# A helical minibinder for Poribacteria arsenate reductase

The surface covered by this binder, on arsenate reductase (glutaredoxin) from a Poribacteria bacterium, is made of loops and the helices and strands beside them. It is rich in charged side chains, with a few nonpolar ones among them. The binder has 68 residues and lays two helices and its N-terminal loop across this surface.

Target sequence: MAKDWTLYHNPGCSKSRAAMAYLTDEGIDVDVVEYLDAPPTEGDIRNLLGKLGLAVRDIIRDGEDEYDEAGLGDETLSDGALIAAIVKQPILLQRPIIVRGDSAVIGRPTETIDDLR

Starting binder sequence: DEDESEEERAYNRLMYAVWRRRKKARPSFAFRKFITRIVIRLYRRDRMPFEDIIEVVDRLLALYERMQ

Predicted structure:
Amino acid sequence: MAKDWTLYHNPGCSKSRAAMAYLTDEGIDVDVVEYLDAPPTEGDIRNLLGKLGLAVRDIIRDGEDEYDEAGLGDETLSDGALIAAIVKQPILLQRPIIVRGDSAVIGRPTETIDDLR
Amino acid sequence: DEDESEEERAYNRLMYAVWRRRKKARPSFAFRKFITRIVIRLYRRDRMPFEDIIEVVDRLLALYERMQ
Repeated sequence: MAKDWTLYHNPGCSKSRAAMAYLTDEGIDVDVVEYLDAPPTEGDIRNLLGKLGLAVRDIIRDGEDEYDEAGLGDETLSDGALIAAIVKQPILLQRPIIVRGDSAVIGRPTETIDDLR
Repeated sequence: DEDESEEERAYNRLMYAVWRRRKKARPSFAFRKFITRIVIRLYRRDRMPFEDIIEVVDRLLALYERMQ
């Protein structure tokens, strides 16, 4: 049976590690997705956006070199093009993302995870 | 400090300040998501200064409370 909680995790990111620690300290059994090694599909990203209640540009890290390299500053790009860019370069995905059931939050600050409890 | 850019640290400070205000006002989960989306747009797309974004958040939360 799949776990109720999922963490989209980058071990190199302090906020992502803080989310892991938060969930562990609360005794929450979480399914950890290291999305840099196991990139989300386009379907996964669309599902995340629905659970977050956010637009795709709200979850793109515009400070990454990959953002400029892919020309993502072009405001005429479709949502599909933006989603495909995240699939191709998962470093572009904002992290951490914590999912519970039909809801999700960006763990910035970490305490935002409380919204899912 | 963490291994984050100065821009990322500024983003995090903003989001923490927003979270503290939402915690105090206790708006619905749907309204918290709405505020989050507005804040991200104002900060990243409109490049609005921190203090002006916080003013918008305070006004939105005050409006929410009056509608309850």

The structures and binding effects described here all come from computational prediction, and none has been measured. Each design makes one change to the binder and is compared with the running best, which at first is the starting sequence.

1. On a first look, N12Q is predicted to hurt binding. Asn12, in the binder's first helix, rests against the target's Lys15 and hydrogen-bonds to its Arg108. Glutamine keeps the amide but carries it one carbon farther out, and the complex no longer has a reliable pose. The length of the side chain probably matters here, and the change is dropped.

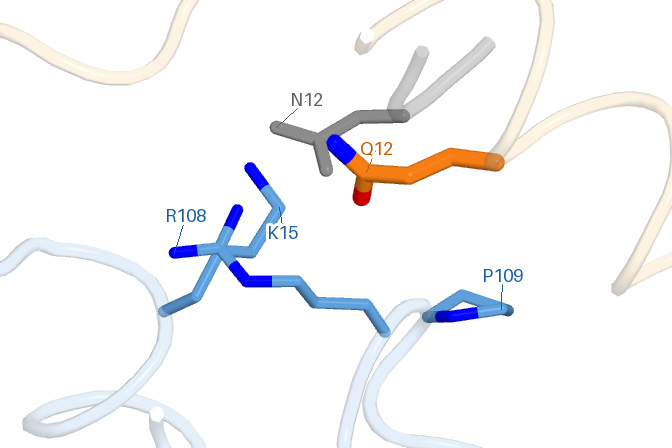
N12Q is shown near target Lys15, Arg108 and Pro109, with the old side chain gray, the new one orange and target residues blue. Only one of the repeated predictions is pictured each time, with dashes for its possible hydrogen bonds; the text counts only contacts that most of the models share.

2. The prediction for R44F is that it hurts binding severely. From the second helix, the binder's Arg44 hydrogen-bonds to the backbone of target Ile60. A phenyl ring cannot donate such a bond and also lacks arginine's charge, either of which may explain why the variant finds no dependable placement. Arg44 stays.

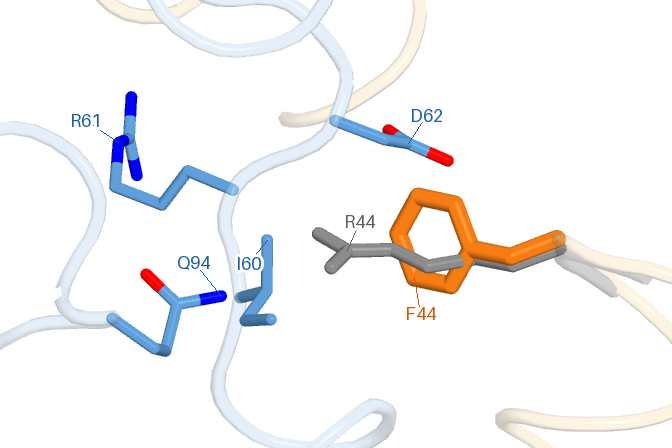
R44F is laid onto the earlier pose, near target Ile60, Arg61, Asp62 and Gln94.

3. Modeled next is F29Y, which appears to impair binding. Phe29, in the binder's second helix, lies against target Ser103, Val105 and Asp115. With a hydroxyl added to the ring, the binding mode becomes uncertain. The site may have little room for a longer side chain, and tyrosine is not adopted.

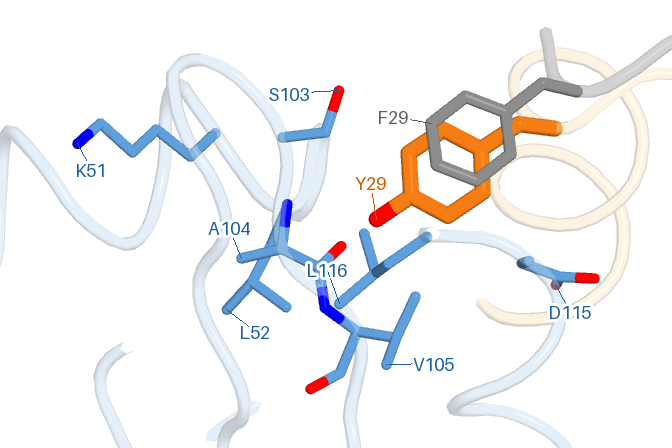
F29Y is laid onto the earlier pose, near target Ser103, Val105, Asp115 and Leu116.

4. The E4I variant is expected to bind worse. Glu4, in the binder's N-terminal loop, hydrogen-bonds to target Ser14. Isoleucine has neither a hydrogen-bonding side chain nor a negative charge, and it yields no trustworthy pose. A nonpolar group seems a poor match for this polar region, so Glu4 remains.

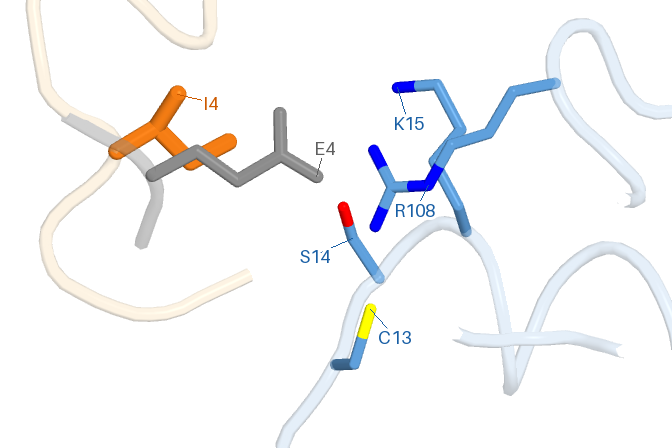
E4I is laid onto the earlier pose, near target Cys13, Ser14, Lys15 and Arg108.

5. A look at R22P suggests a large loss of predicted binding. The binder's Arg22 forms a salt bridge from the first helix to target Asp115. Proline removes the charge and, having no backbone NH, tends to break helices. No clear pose emerges, and the lost bridge cannot be separated from possible damage to the fold. The change is discarded.

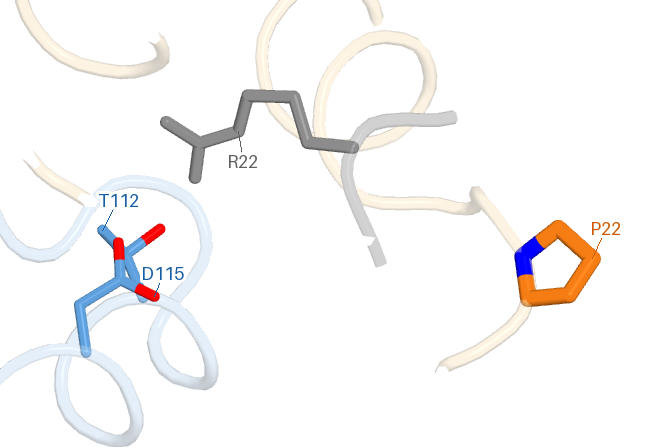
R22P is laid onto the earlier pose, near target Thr112 and Asp115.

6. The computed verdict on E8M is that it hurts binding badly. Glu8, in the binder's first helix, makes salt bridges with target Arg61 and Arg108. Methionine has a similar reach but no charge, and the variant cannot be placed with confidence. These arginines probably need an acidic partner, and Glu8 is kept.

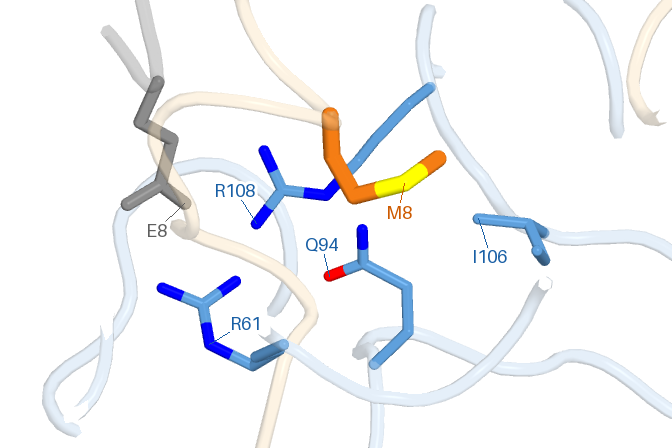
E8M is laid onto the earlier pose, near target Arg61, Gln94, Ile106 and Arg108.

7. Here the modeled change is E2Y, and it appears to impair binding greatly. Glu2, in the binder's N-terminal loop, has no persistent contact with the target, yet an aromatic ring in its place leaves the pose unresolved. The contacts do not explain this result. The running best is unchanged.

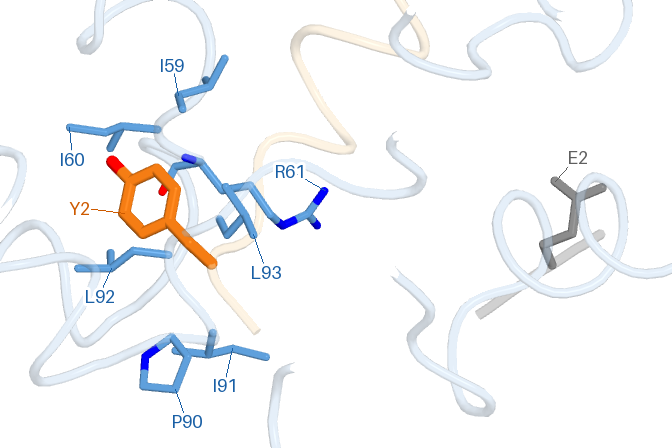
E2Y is laid onto the earlier pose, near target Ile59, Ile60, Arg61 and Pro90 to Leu93.

8. For the N12W variant, the computed binding is far worse. A bulky indole replaces the small amide that meets target Lys15 and Arg108, and no reliable arrangement results. Tryptophan can stack on arginine in other settings, but together with glutamine it suggests that this position suits a short polar group. It is not carried forward.

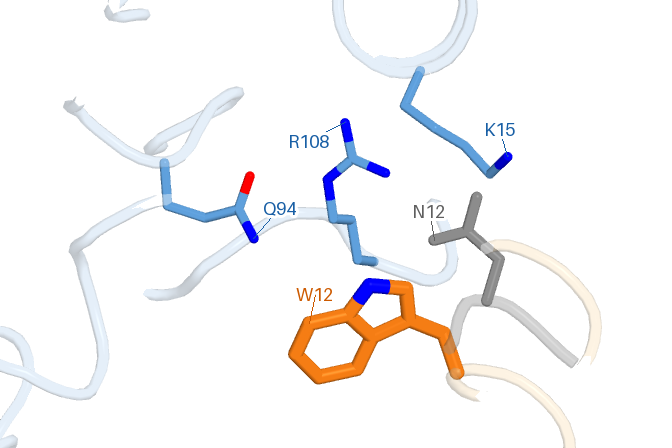
N12W is shown near target Lys15, Gln94 and Arg108.

9. On inspection, E4T is predicted to hurt binding heavily. Threonine could in principle hydrogen-bond to target Ser14, as the binder's Glu4 does, but the pose is again uncertain. Like isoleucine it is shorter, branched and neutral, so glutamate's reach or charge probably counts for more than polarity alone. The change is set aside.

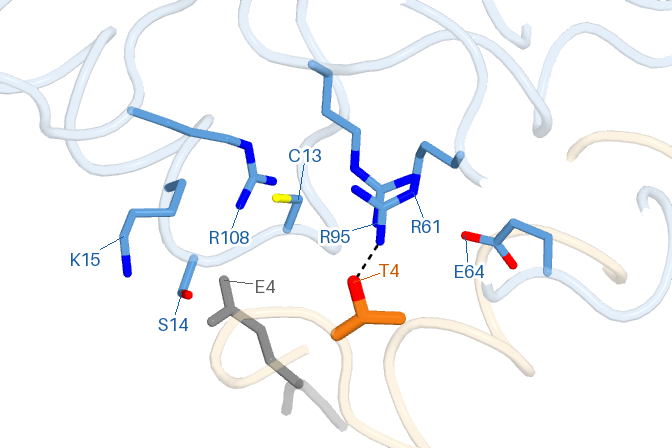
E4T is shown near target Ser14, Lys15, Arg61, Arg95 and Arg108.

10. The prediction for R32D is that it makes little difference to binding. Arg32, in the binder's second helix, lies against target Asp115 and forms a salt bridge with it, whereas aspartate puts a like charge there. The binder's Phe29 also loses touch with Asp115, while its Trp19 gains contact with target Thr112. Either the bridge contributes little or the new packing offsets its loss. The running best keeps Arg32.

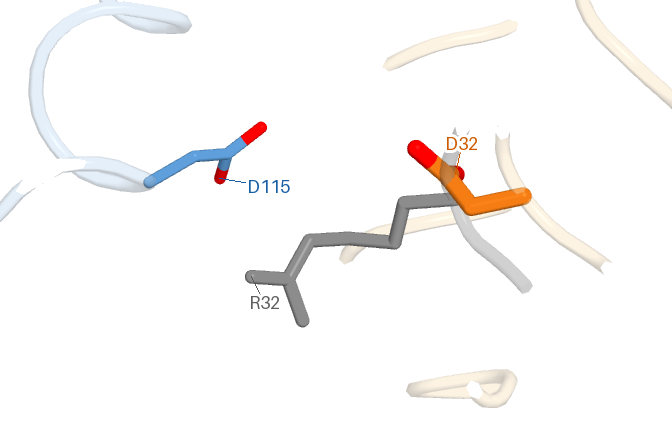
R32D is shown beside target Asp115.

11. The model with N12M appears to bind much more weakly. Methionine is flexible, but it cannot reproduce the hydrogen bond from the binder's Asn12 to target Arg108, and the complex has no dependable pose. It is also longer than asparagine, like the other replacements tried here so far, which again points toward a compact polar residue. The change is dropped.

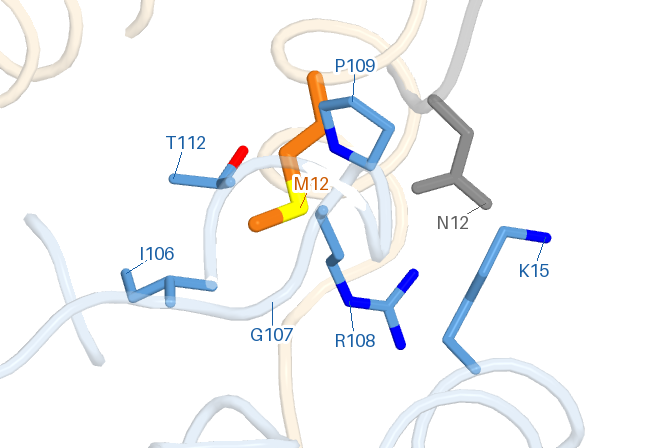
N12M is laid onto the earlier pose, near target Lys15, Ile106, Arg108, Pro109 and Thr112.

12. The T36Y variant is expected to bind far worse. Thr36, in the binder's second helix, only grazes target Leu54. Tyrosine might seem able to extend that contact, but it leaves the binder without a convincing placement. The ring may be too large for the space between the proteins, and Thr36 stays.

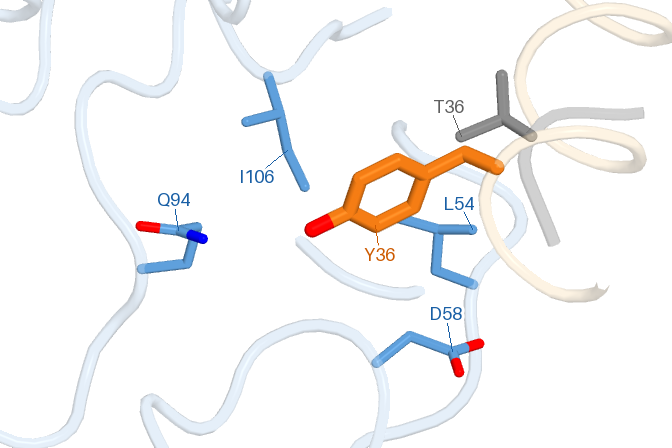
T36Y is laid onto the earlier pose, near target Leu54, Asp58, Gln94 and Ile106.

13. A look at F29S suggests that it helps predicted binding. Serine gives up the ring's contacts with target Ser103, Val105 and Asp115 and makes no lasting ones of its own. Elsewhere, the binder's Trp19 gains contact with target Thr112, and its Tyr11 loses contact with target Arg108. Since tyrosine fares worse and serine better, less bulk here may let the helices settle more comfortably. This design becomes the running best.

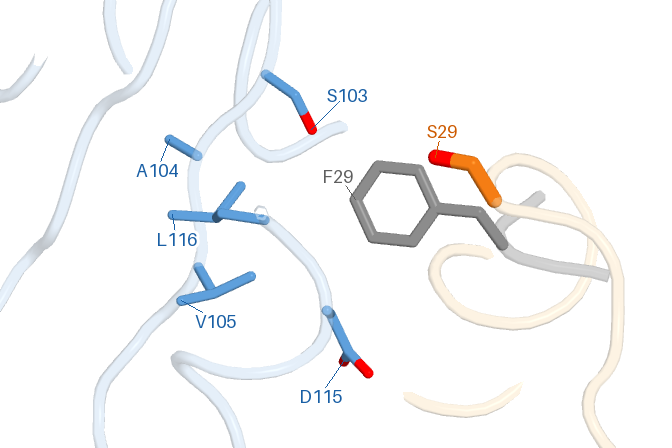
F29S is shown near target Ser103, Ala104, Val105, Asp115 and Leu116.

14. The computed verdict on E7R, added to F29S, is that it helps binding. Glu7, in the binder's first helix, has no stable partner on the target. Arginine forms a salt bridge with target Asp62, and the binder's Tyr11 regains its contact with target Arg108. A long, positive side chain plausibly suits this position because it can reach an acid that glutamate would repel. The running best now carries both changes.

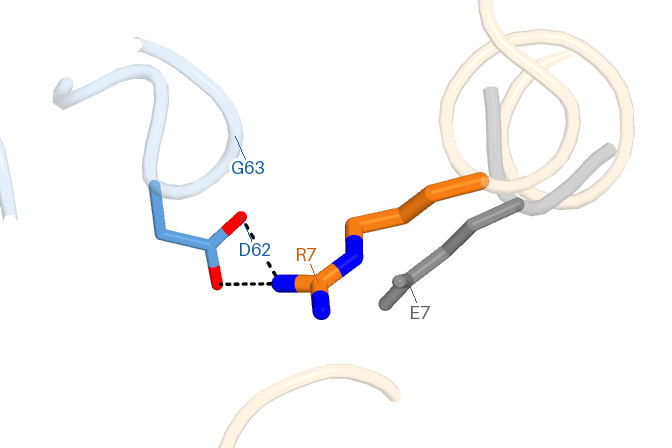
E7R is shown near target Asp62 and Gly63.

15. Modeled on that background is N12D, which appears to enhance binding greatly. The binder's Asn12 hydrogen-bonds to target Arg108, while Asp12 packs against that arginine and forms a salt bridge with it. The binder's Glu4 trades its hydrogen bond to target Ser14 for salt bridges with Arg61, Arg95 and Arg108. Its Glu8 gives up the bridge to Arg108, and its Arg32 stops packing against target Asp115. Unlike glutamine, tryptophan and methionine, which were tried on the starting sequence, aspartate keeps asparagine's size and adds a complementary charge. That match and the rearranged bridges probably account for the gain, and N12D joins the running best.

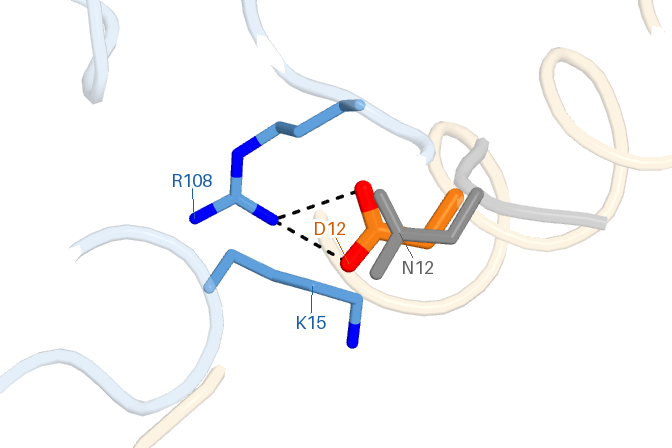
N12D is shown near target Lys15 and Arg108.

16. For the M15G variant, predicted binding is far worse. Met15, in the binder's first helix, only brushes target Arg108 and Pro109, and glycine does the same. The losses lie nearer the N-terminus: the binder's Ser5 and Glu8 lose hydrogen bonds to the backbone of target Gly63 and Asp62, respectively, and its Arg7 no longer rests on Gly63. Glycine may loosen the helix that positions these residues. Met15 is retained.

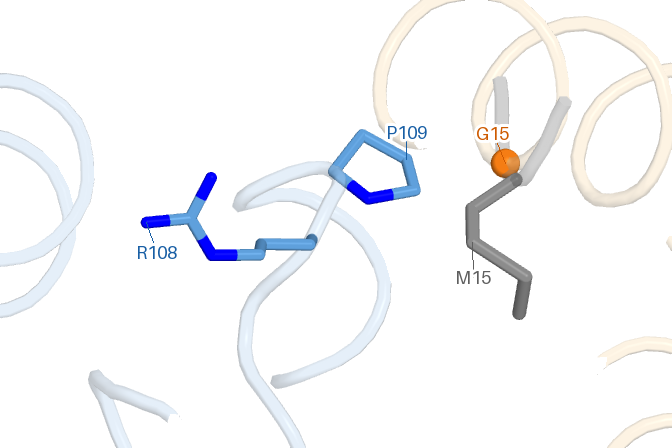
M15G is shown near target Arg108 and Pro109.

The best design overall is design 15, which carries E7R, N12D and F29S. It is predicted to bind far better than the starting sequence, and its interface is modeled with confidence.

Final binder sequence: DEDESERERAYDRLMYAVWRRRKKARPSSAFRKFITRIVIRLYRRDRMPFEDIIEVVDRLLALYERMQ

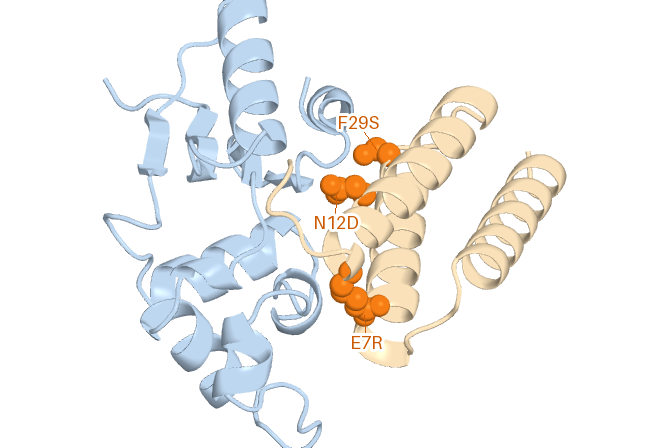
The whole final complex is shown with the target pale blue, the binder pale orange and the side chains that differ from the start as orange spheres.

The predictions favor a binder that matches this target's charges patch by patch. The target's Arg61, Arg95 and Arg108 call for acids: glutamates at binder positions 4 and 8, and a short aspartate at 12. The target's Asp62 calls for the opposite charge and is met by the binder's Arg7, Arg44 and Arg47, with Arg44 also bonding to the backbone of target Ile60. Target Asp115 pairs with the binder's Arg22 and Arg32, although Arg32 seems dispensable.

Packing completes the modeled interface. The binder's Tyr11 lies on target Arg108, its Tyr16 and Trp19 on Pro109, and its Arg37 and Ile40 on Leu54, though none of these was varied. At binder position 29, a small serine is favored over an aromatic ring despite making fewer contacts.

The predictions argue against neutral replacements for the binder's Glu4 and Glu8, longer side chains at position 12, and aromatic replacements at 2, 36 and 44. They also disfavor glycine at 15 and proline at 22, probably in part because the first helix must hold its shape to present its charges to the target.